Engineer: A lysine stands out at this site, reaching from a helix toward the binder's framework. It belongs to our target, a CotY/CotZ family spore coat protein from Bacillaceae, and the binder is a nanobody.

Target: MGNRERDPLGCICFELEQVLYEQNQISGSEFQYVSNPFGMDTIPLILYHSSNCHKPFKASCFNNDNCLTSMFFRIEHLDLDTCCAVFSLLKPVDMDGCQVDCDDLYTLVKTGCCIKVDLSCIFAFTPLPPKIVNRALPIIEPKC

Starting binder: EVQLVESGGGLVQAGGSLRLSCVASGIIFEDAVLAWYRQPPGNERDWVATIIGKMRIYADSVKGRFTVSRDNAKNTLYLQMNSLEPEDTATYYCWDYLNRIWGQGTLVTVSS

Modelled complex:
Amino acid sequence: MGNRERDPLGCICFELEQVLYEQNQISGSEFQYVSNPFGMDTIPLILYHSSNCHKPFKASCFNNDNCLTSMFFRIEHLDLDTCCAVFSLLKPVDMDGCQVDCDDLYTLVKTGCCIKVDLSCIFAFTPLPPKIVNRALPIIEPKC
Amino acid sequence: EVQLVESGGGLVQAGGSLRLSCVASGIIFEDAVLAWYRQPPGNERDWVATIIGKMRIYADSVKGRFTVSRDNAKNTLYLQMNSLEPEDTATYYCWDYLNRIWGQGTLVTVSS
């Protein structure tokens, strides 16, 4: 029996629940506020770990192609009872579709690569504009 | 404590250029995630550009014309604006994502 009051607690877990809610609203066919004119479905996040509060948290995952390391995340699932969340990594790419670490970023690309994070270890997060996710590349075929 | 101060705004003719500065104090400026936003008269603030470490990303409306950069030695964020259009008229603000703080803004007016 889980009754959640809308108490302004300010905890990361509670605030990320709001992010997940808003993200689900913009990914649906119903536009909620400024609308979703181009199928925006992601509120990209930067997270900050308690042990290094001035640098964005970076995580890595591996797939068949290569190792992906990124500081950009999409919240996929949140368990309020444990304050654990599942995030997928967003791949930062340039206009050619190649991953960037120190060059001009064109867009963030959704991946299927997920990690689970204990939110008790996260002291802060910041959302980025949804319009930077899945922007159409100016070329038809990525060069990477 | 944490403070962002914009400068460099002014009146410029269409096609002209202008460089805005945002001086930060009270933050660890290296690796800060910072942005420029603008608010056209009578409209909401709109995102212009973000710098994340050495990565930079731009709104479609300014890509190719505007360049964001930073000078860590001077704790200063820059916005180089080229090929200005009347639609670029706005008050420009810098934004610190982590501390969630705005500067006071600097007005840019582009006349036709």
């Amino acid at each position: 029996m889980g009754n959640r009051e809308r108490d302004p607690l300010g905890c990361i877990c509670f605030e990320l629940e709001q992010v997940l809610y808003e993200q689900n609203q913009i990914s649906g066919s119903e536009f909620q506020y400024v609308s979703n004119p181009f199928g925006m479905d992601t509120i990209p996040l930067i997270l900050y770990h308690s042990s290094n509060c001035h640098k964005p948290f970076k995580a890595s995952c591996f797939n068949n192609d290569n190792c992906l390391t990124s500081m950009f995340f999409r919240i996929e699932h949140l368990d309020l009872d444990t304050c654990c969340a599942v995030f997928s990594l967003l791949k930062p790419v340039d206009m050619d579709g190649c991953q960037v670490d120190c060059d001009d970023l064109y867009t963030l690309v959704k991946t299927g690569c997920c990690i689970k994070v204990d939110l008790s270890c996260i002291f802060a997060f910041t959302p980025l504009p949804p319009k930077i996710v899945n922007r159409a590349l100016p070329i038809i075929e990525p060069k990477c | 404590e944490v403070q962002l101060v914009e400068s460099g705004g002014g009146l410029v003719q269409a096609g002209g250029s202008l460089r805005l500065s945002c001086v930060a104090s009270g933050i660890i400026f290296e690796d800060a995630v910072l942005a420029w936003y603008r608010q056209p008269p009578g409209n909401e603030r709109d995102w212009v550009a973000t710098i994340i470490g050495k990565m930079r990303i731009y709104a479609d409306s300014v890509k190719g014309r505007f360049t964001v950069s930073r000078d860590n030695a001077k704790n200063t964020l820059y916005l180089q604006m080229n090929s200005l259009e009347p639609e670029d008229t706005a008050t420009y603000y810098c934004w610190d994502y982590l501390n969630r703080i705005w500067g006071q803004g600097t007005l840019v007016t582009v006349s036709s």

Analyst: That is the target's Lys131, which pairs with binder Asp46 and lies against binder Trp47. Numbering runs sequentially along each chain, with no antibody scheme. All structures and binding outcomes here are computed, not measured.

Engineer: The first candidate is Asp31Gly/Leu98Ile. In CDR1, Asp31 grazes target Lys55, and in CDR3, Leu98 rests on target Tyr48. What happens to binding?

Analyst: Predicted binding falls sharply, and no reliable pose emerges. Glycine may loosen the loop, or isoleucine's branching may fit poorly, but the effects can't be separated.

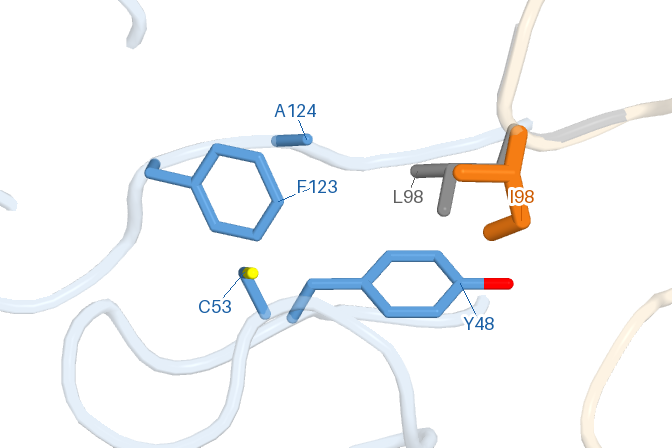
Leu98Ile overlaid on the earlier pose near target Tyr48 and Phe123, with the old side chain gray, the new one orange and target residues blue. Only one of the repeated predictions is pictured each time, with dashes for its possible hydrogen bonds; the description keeps to bonds found in a majority of the models.

Engineer: Ile57 in CDR2 nestles against target Leu105, Tyr106 and Ile132. Does Ile57Phe outperform the current lead?

Analyst: No, it is predicted to underperform badly, with no dependable placement. That hydrophobic patch probably lacks room for a ring.

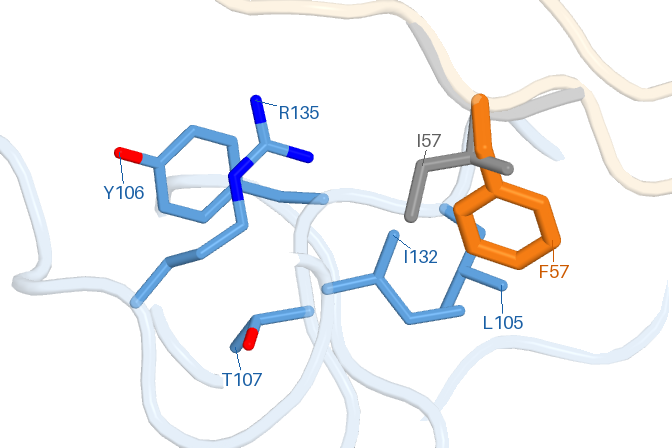
Ile57Phe overlaid on the earlier pose, among target Leu105, Tyr106 and Ile132.

Engineer: Would Val33Ala/Tyr97Phe hurt? Val33 in CDR1 contacts target Ile46, and Tyr97 in CDR3 covers target Thr126 and Leu128.

Analyst: Yes, it's predicted to hurt. Phe97 spreads along target Thr126 to Pro129, but Ala33 only skims Thr126, and binder Arg100 loses its hydrogen bond to the target's Phe125 backbone. Those losses may outweigh the added packing.

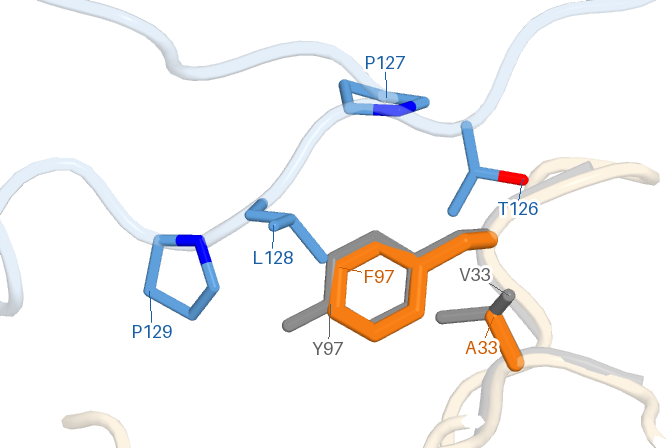
Tyr97Phe and Val33Ala, with the old binder overlaid on the new pose, beside target Thr126 to Pro129.

Engineer: Is Arg56Phe/Ala59Asp an improvement? Both are in CDR2. Arg56 has a salt bridge to target Asp104 and a backbone hydrogen bond to Leu105, while Ala59 brushes target Arg135.

Analyst: Yes, a predicted improvement, and it becomes the current lead. Phe56 keeps just the backbone bond, and Asp59 takes over the Lys131 salt bridge from binder Asp46. That pairing may be better placed, though neither change is seen alone.

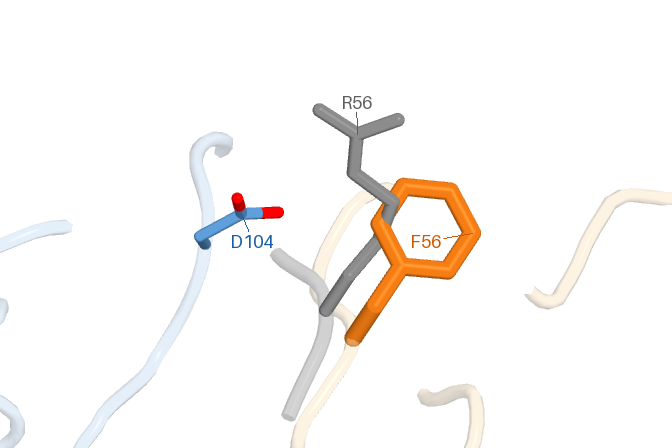
Arg56Phe beside target Asp104.

Engineer: Suppose we introduce Ile28Thr/Val33Phe in CDR1. Ile28 leans on target His54, and Val33 now just reaches target Tyr48. How does binding respond?

Analyst: It drops steeply in the prediction. Neither new residue holds a contact, and the pose shifts, costing CDR2 contacts with target Met71, Asp101 and Cys102. Added bulk at 33 or lost hydrophobicity at 28 could be responsible.

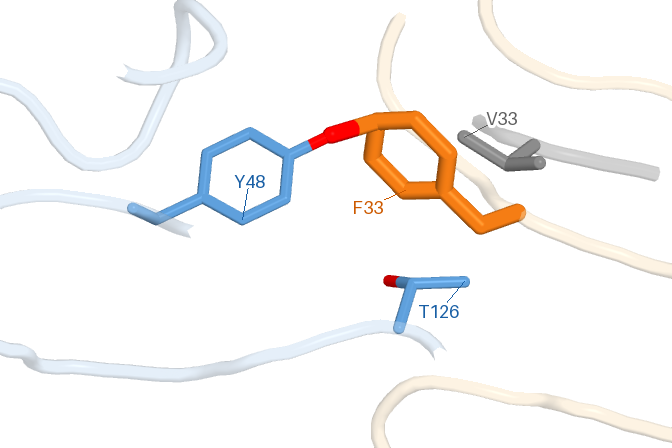
Val33Phe near target Tyr48 and Thr126.

Engineer: Does Ile28Leu/Leu98Lys beat the current lead? The old residues meet target His54 and Tyr48, respectively.

Analyst: No, it is expected to bind less well. Leu28 still reaches His54, but Lys98 finds no stable partner. A charge is probably a poor substitute for leucine against that aromatic ring.

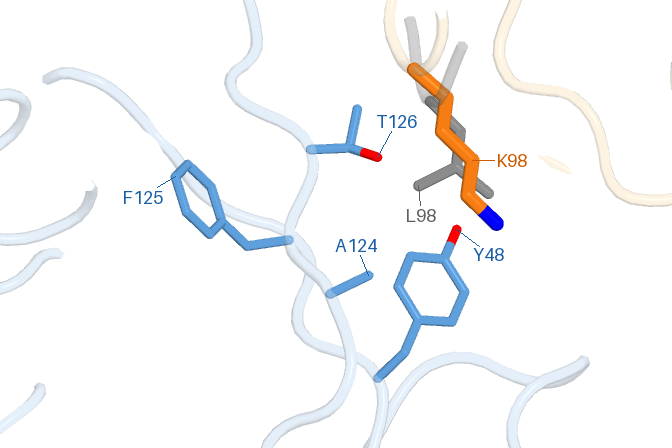
Leu98Lys near target Tyr48 and Thr126.

Engineer: Would Phe56Gln/Leu98Asn weaken the hold? Phe56 bonds through its backbone to target Leu105, and Leu98 sits on Tyr48.

Analyst: Yes, the model expects so. Gln56 hardly meets Leu105, and Asn98 trades Tyr48 for a hydrogen bond to target Thr126. The new polar contact apparently doesn't repay the lost packing and backbone bond.

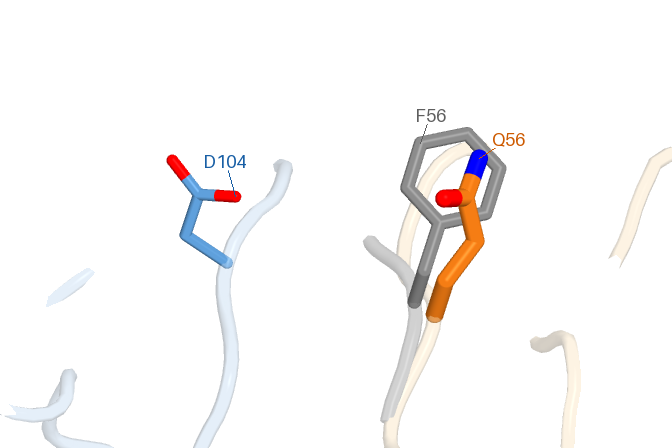
Phe56Gln beside target Asp104.

Engineer: Is Asp31Thr alone an improvement? In the current lead, Asp31 only grazes target His54.

Analyst: No, it's a predicted step backward. Thr31 has no lasting contact, and binder Met55 leaves target Met71, although binder Val33 and Tyr97 gain packing. Perhaps the aspartate helps shape its loop.

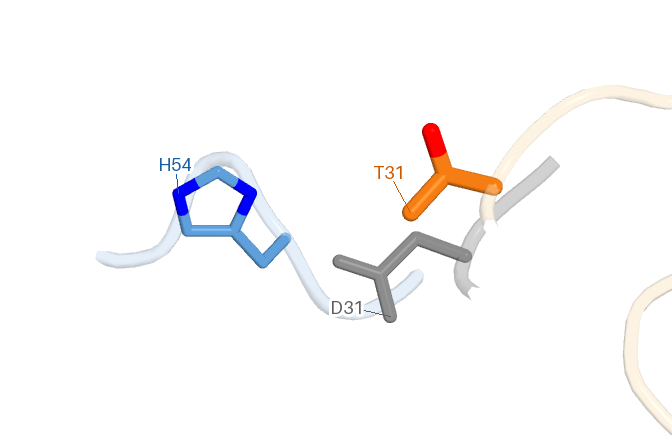
Asp31Thr near target His54.

Engineer: Take Asp59Asn/Tyr97Ile. Asp59 pairs with target Lys131, and Tyr97 lies over Thr126 and Leu128. What happens to binding?

Analyst: Computed binding decreases greatly, leaving no trustworthy pose. Asparagine lacks the charge for a salt bridge, but isoleucine at 97 could be equally responsible.

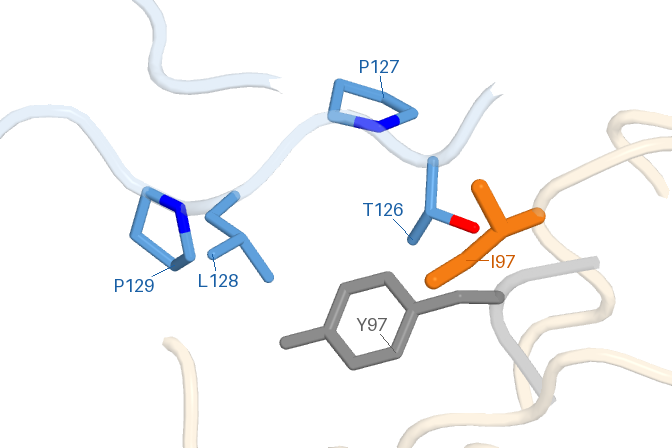
Tyr97Ile beside target Thr126 to Pro129.

Engineer: Does Ile57Phe/Tyr97Met outperform the current lead? Ile57 fills the target's Leu105, Tyr106 and Ile132 patch, and Tyr97 still contacts Thr126 and Leu128.

Analyst: No, it is modelled as far weaker, with uncertain placement. Ile57Phe did that by itself earlier, so this says little about methionine.

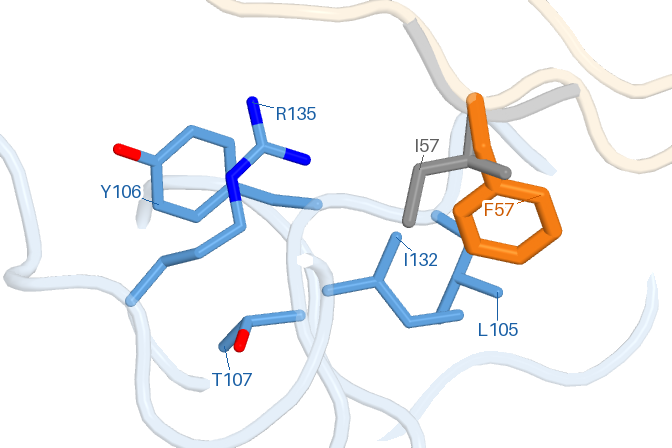
Ile57Phe overlaid on the earlier pose, near target Leu105, Tyr106 and Ile132.

Engineer: Would Asp59Arg/Leu98Phe hurt? It replaces the binder's partners for target Lys131 and Tyr48.

Analyst: Yes, it's predicted to hurt severely, and no convincing complex forms. Arginine would bring positive charge near target Lys131 and Arg135, and phenylalanine may crowd Tyr48.

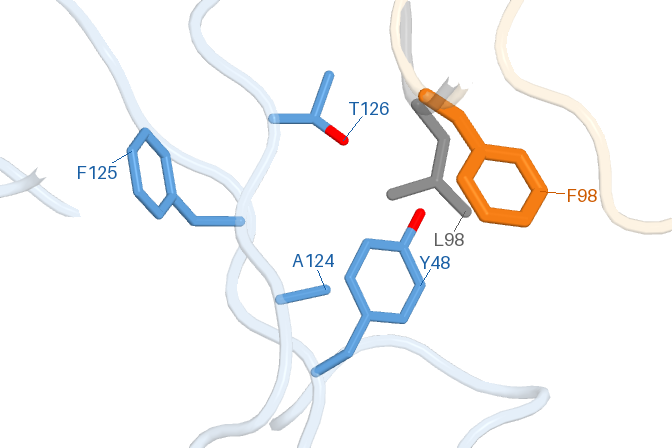
Leu98Phe overlaid on the earlier pose, near target Tyr48 and Phe125.

Engineer: Is Asp31Asn/Lys54Ile a step up? Asp31 skims target His54, and the binder's Lys54, in CDR2, lies against target Cys102.

Analyst: No, the prediction is a long step back, without a reliable pose. Isoleucine may suit Cys102's acidic surroundings poorly, or losing Asp31 may matter. There are no contacts to settle it.

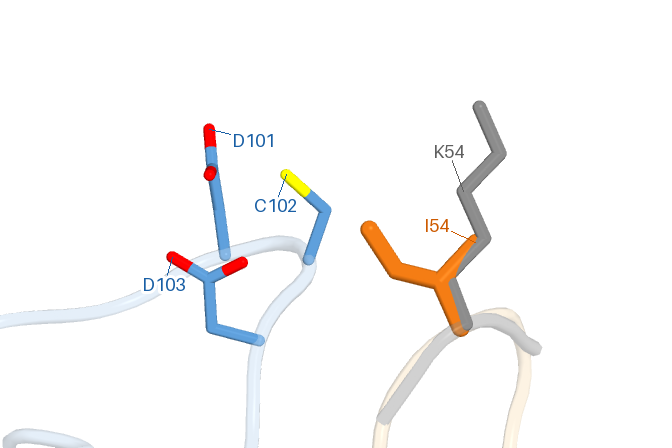
Lys54Ile overlaid on the earlier pose, beside target Asp101, Cys102 and Asp103.

Engineer: Suppose Asp31Tyr puts a ring where the aspartate brushes target His54. What does binding do?

Analyst: It is predicted to decrease sharply. Tyr31 presses against target His54 and Lys55, while binder Met55 loses target Met71. Extra contact here may disturb the fit elsewhere, though that hardly explains so large a drop.

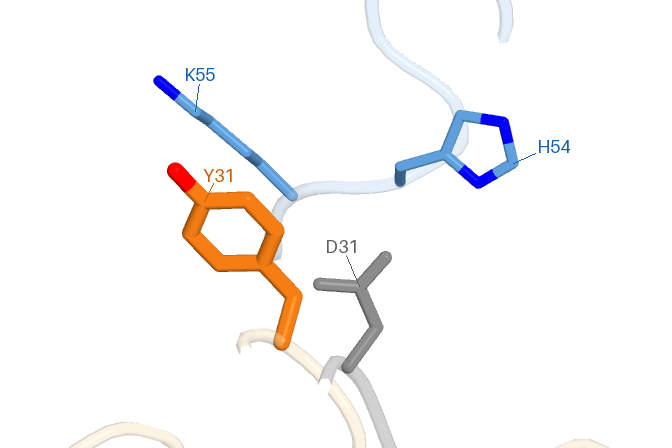
Asp31Tyr beside target His54 and Lys55.

Engineer: Does Lys54Gln/Phe56Asn outperform the current lead? Binder Lys54 touches target Cys102, and Phe56 has its backbone bond to Leu105.

Analyst: Yes, it is predicted to, and both changes carry forward. Gln54 stays on Cys102, while Asn56 keeps the backbone bond and adds a hydrogen bond to target Asp104. The short amide plausibly suits that carboxylate, but Gln54 may share the credit.

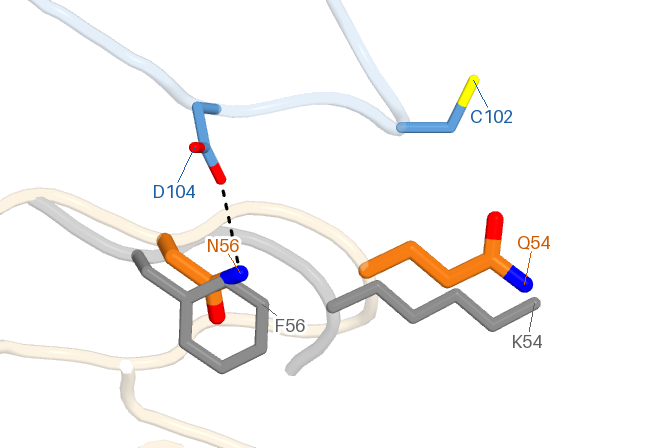
Phe56Asn and Lys54Gln with target Cys102 and Asp104.

Engineer: Would Asp59Thr/Arg100Gly hurt? Asp59 pairs with target Lys131. Arg100, in CDR3, now has a salt bridge to target Glu15 alongside its bond to the Phe125 backbone.

Analyst: Yes, weaker binding is expected. Thr59 only brushes Lys131 and Arg135, and Gly100 holds nothing. Losing the charge pairs is the likely cause, in unknown shares.

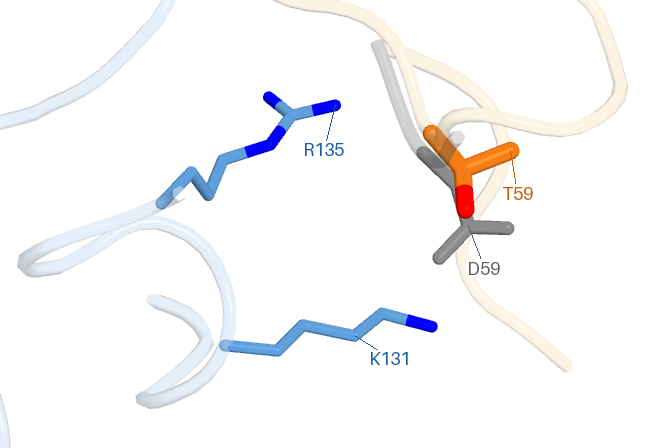
Asp59Thr near target Lys131 and Arg135.

Engineer: Is Asp31Glu/Leu98Met an improvement? Asp31 now rests on target Lys55, and Leu98 remains on Tyr48.

Analyst: No, it's modelled as a step backward. Glu31 moves to target His54, while Met98 keeps Tyr48 and also reaches Phe123. These contacts don't explain the decline.

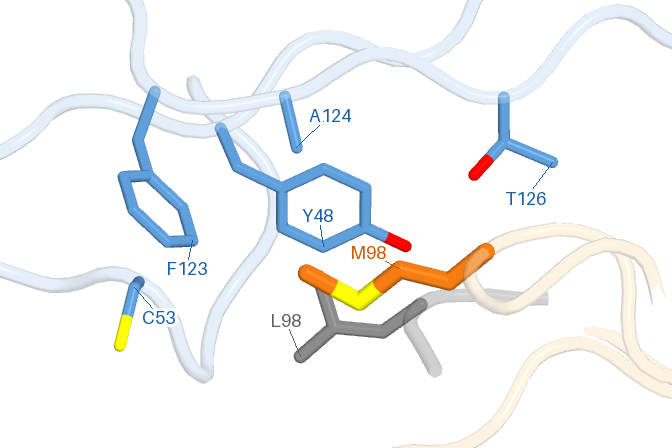
Leu98Met near target Tyr48 and Phe123.

Engineer: Consider Asp31Gly by itself, removing the side chain that meets target Lys55. What happens to binding?

Analyst: Predicted binding decreases. Gly31 merely grazes target His54, binder Met55 loses target Val100, and binder Arg100 loses its Phe125 bond. As with threonine and tyrosine, the effects spread, suggesting that Asp31 helps position the binder.

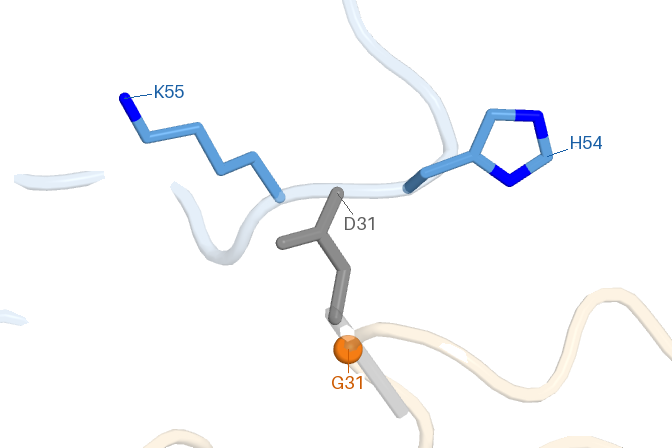
Asp31Gly near target His54 and Lys55.

Engineer: Does Tyr97Pro outperform the current lead? The tyrosine lies across target Thr126 and Leu128.

Analyst: Yes, it outperforms in the prediction and becomes the current lead. Pro97 sits against Thr126 and Pro127. Binder Val33 moves from target Ile46 to Thr126, binder Ile52 gains Leu128, and binder Met55 gains Leu105, while Asp31 and Gln54 lose their packing. The compact ring may stiffen CDR3 and let its neighbours settle closer.

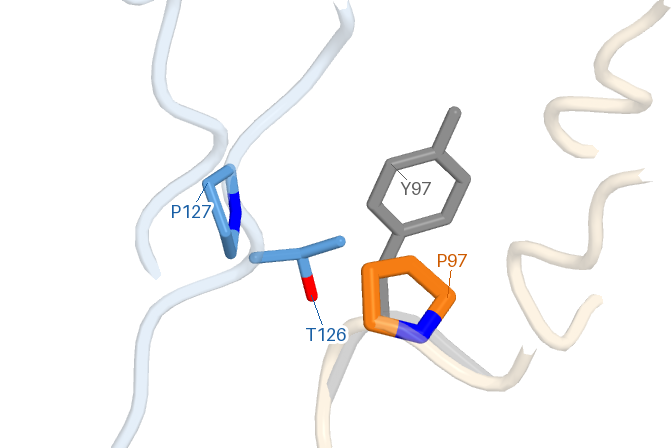
Tyr97Pro, with the old binder overlaid on the new pose, beside target Thr126 and Pro127.

Engineer: Which design is best overall?

Analyst: That one, which is Lys54Gln/Arg56Asn/Ala59Asp/Tyr97Pro relative to the start. Its predicted binding is far better, and the interface is modelled with confidence.

Final binder: EVQLVESGGGLVQAGGSLRLSCVASGIIFEDAVLAWYRQPPGNERDWVATIIGQMNIYDDSVKGRFTVSRDNAKNTLYLQMNSLEPEDTATYYCWDPLNRIWGQGTLVTVSS

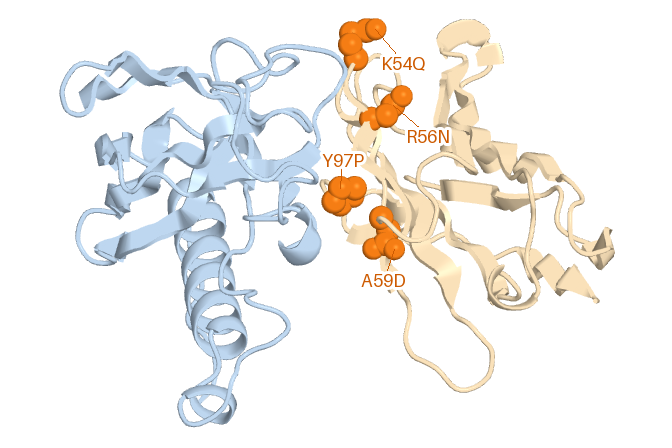
The final complex, with the target pale blue, the binder pale orange and side chains that differ from the start as orange spheres.

Engineer: So what does this target want from a binder?

Analyst: The predictions favor a closely fitted hydrophobic core. Binder Trp47 covers target Pro129, Lys131 and Ile132, binder Ile52 and Met55 share target Phe72, and binder Ile57 fills the patch at Leu105, Tyr106 and Ile132. Binder Ile28 meets His54, Val33 and Pro97 meet Thr126, and Leu98 meets Tyr48.

Around that core they favor complementary charges: binder Asp59 for target Lys131, Asp60 for Arg135, and Arg100 for Glu15. Amides at binder 54 and 56 do well as a pair, and Asp31 is worth keeping despite its light contact.

They disfavor phenylalanine at 57 and threonine, tyrosine or glycine at 31. With less certainty, since those changes come in pairs, they also argue against resizing Val33, replacing Leu98, or removing the charges at 59 and 100.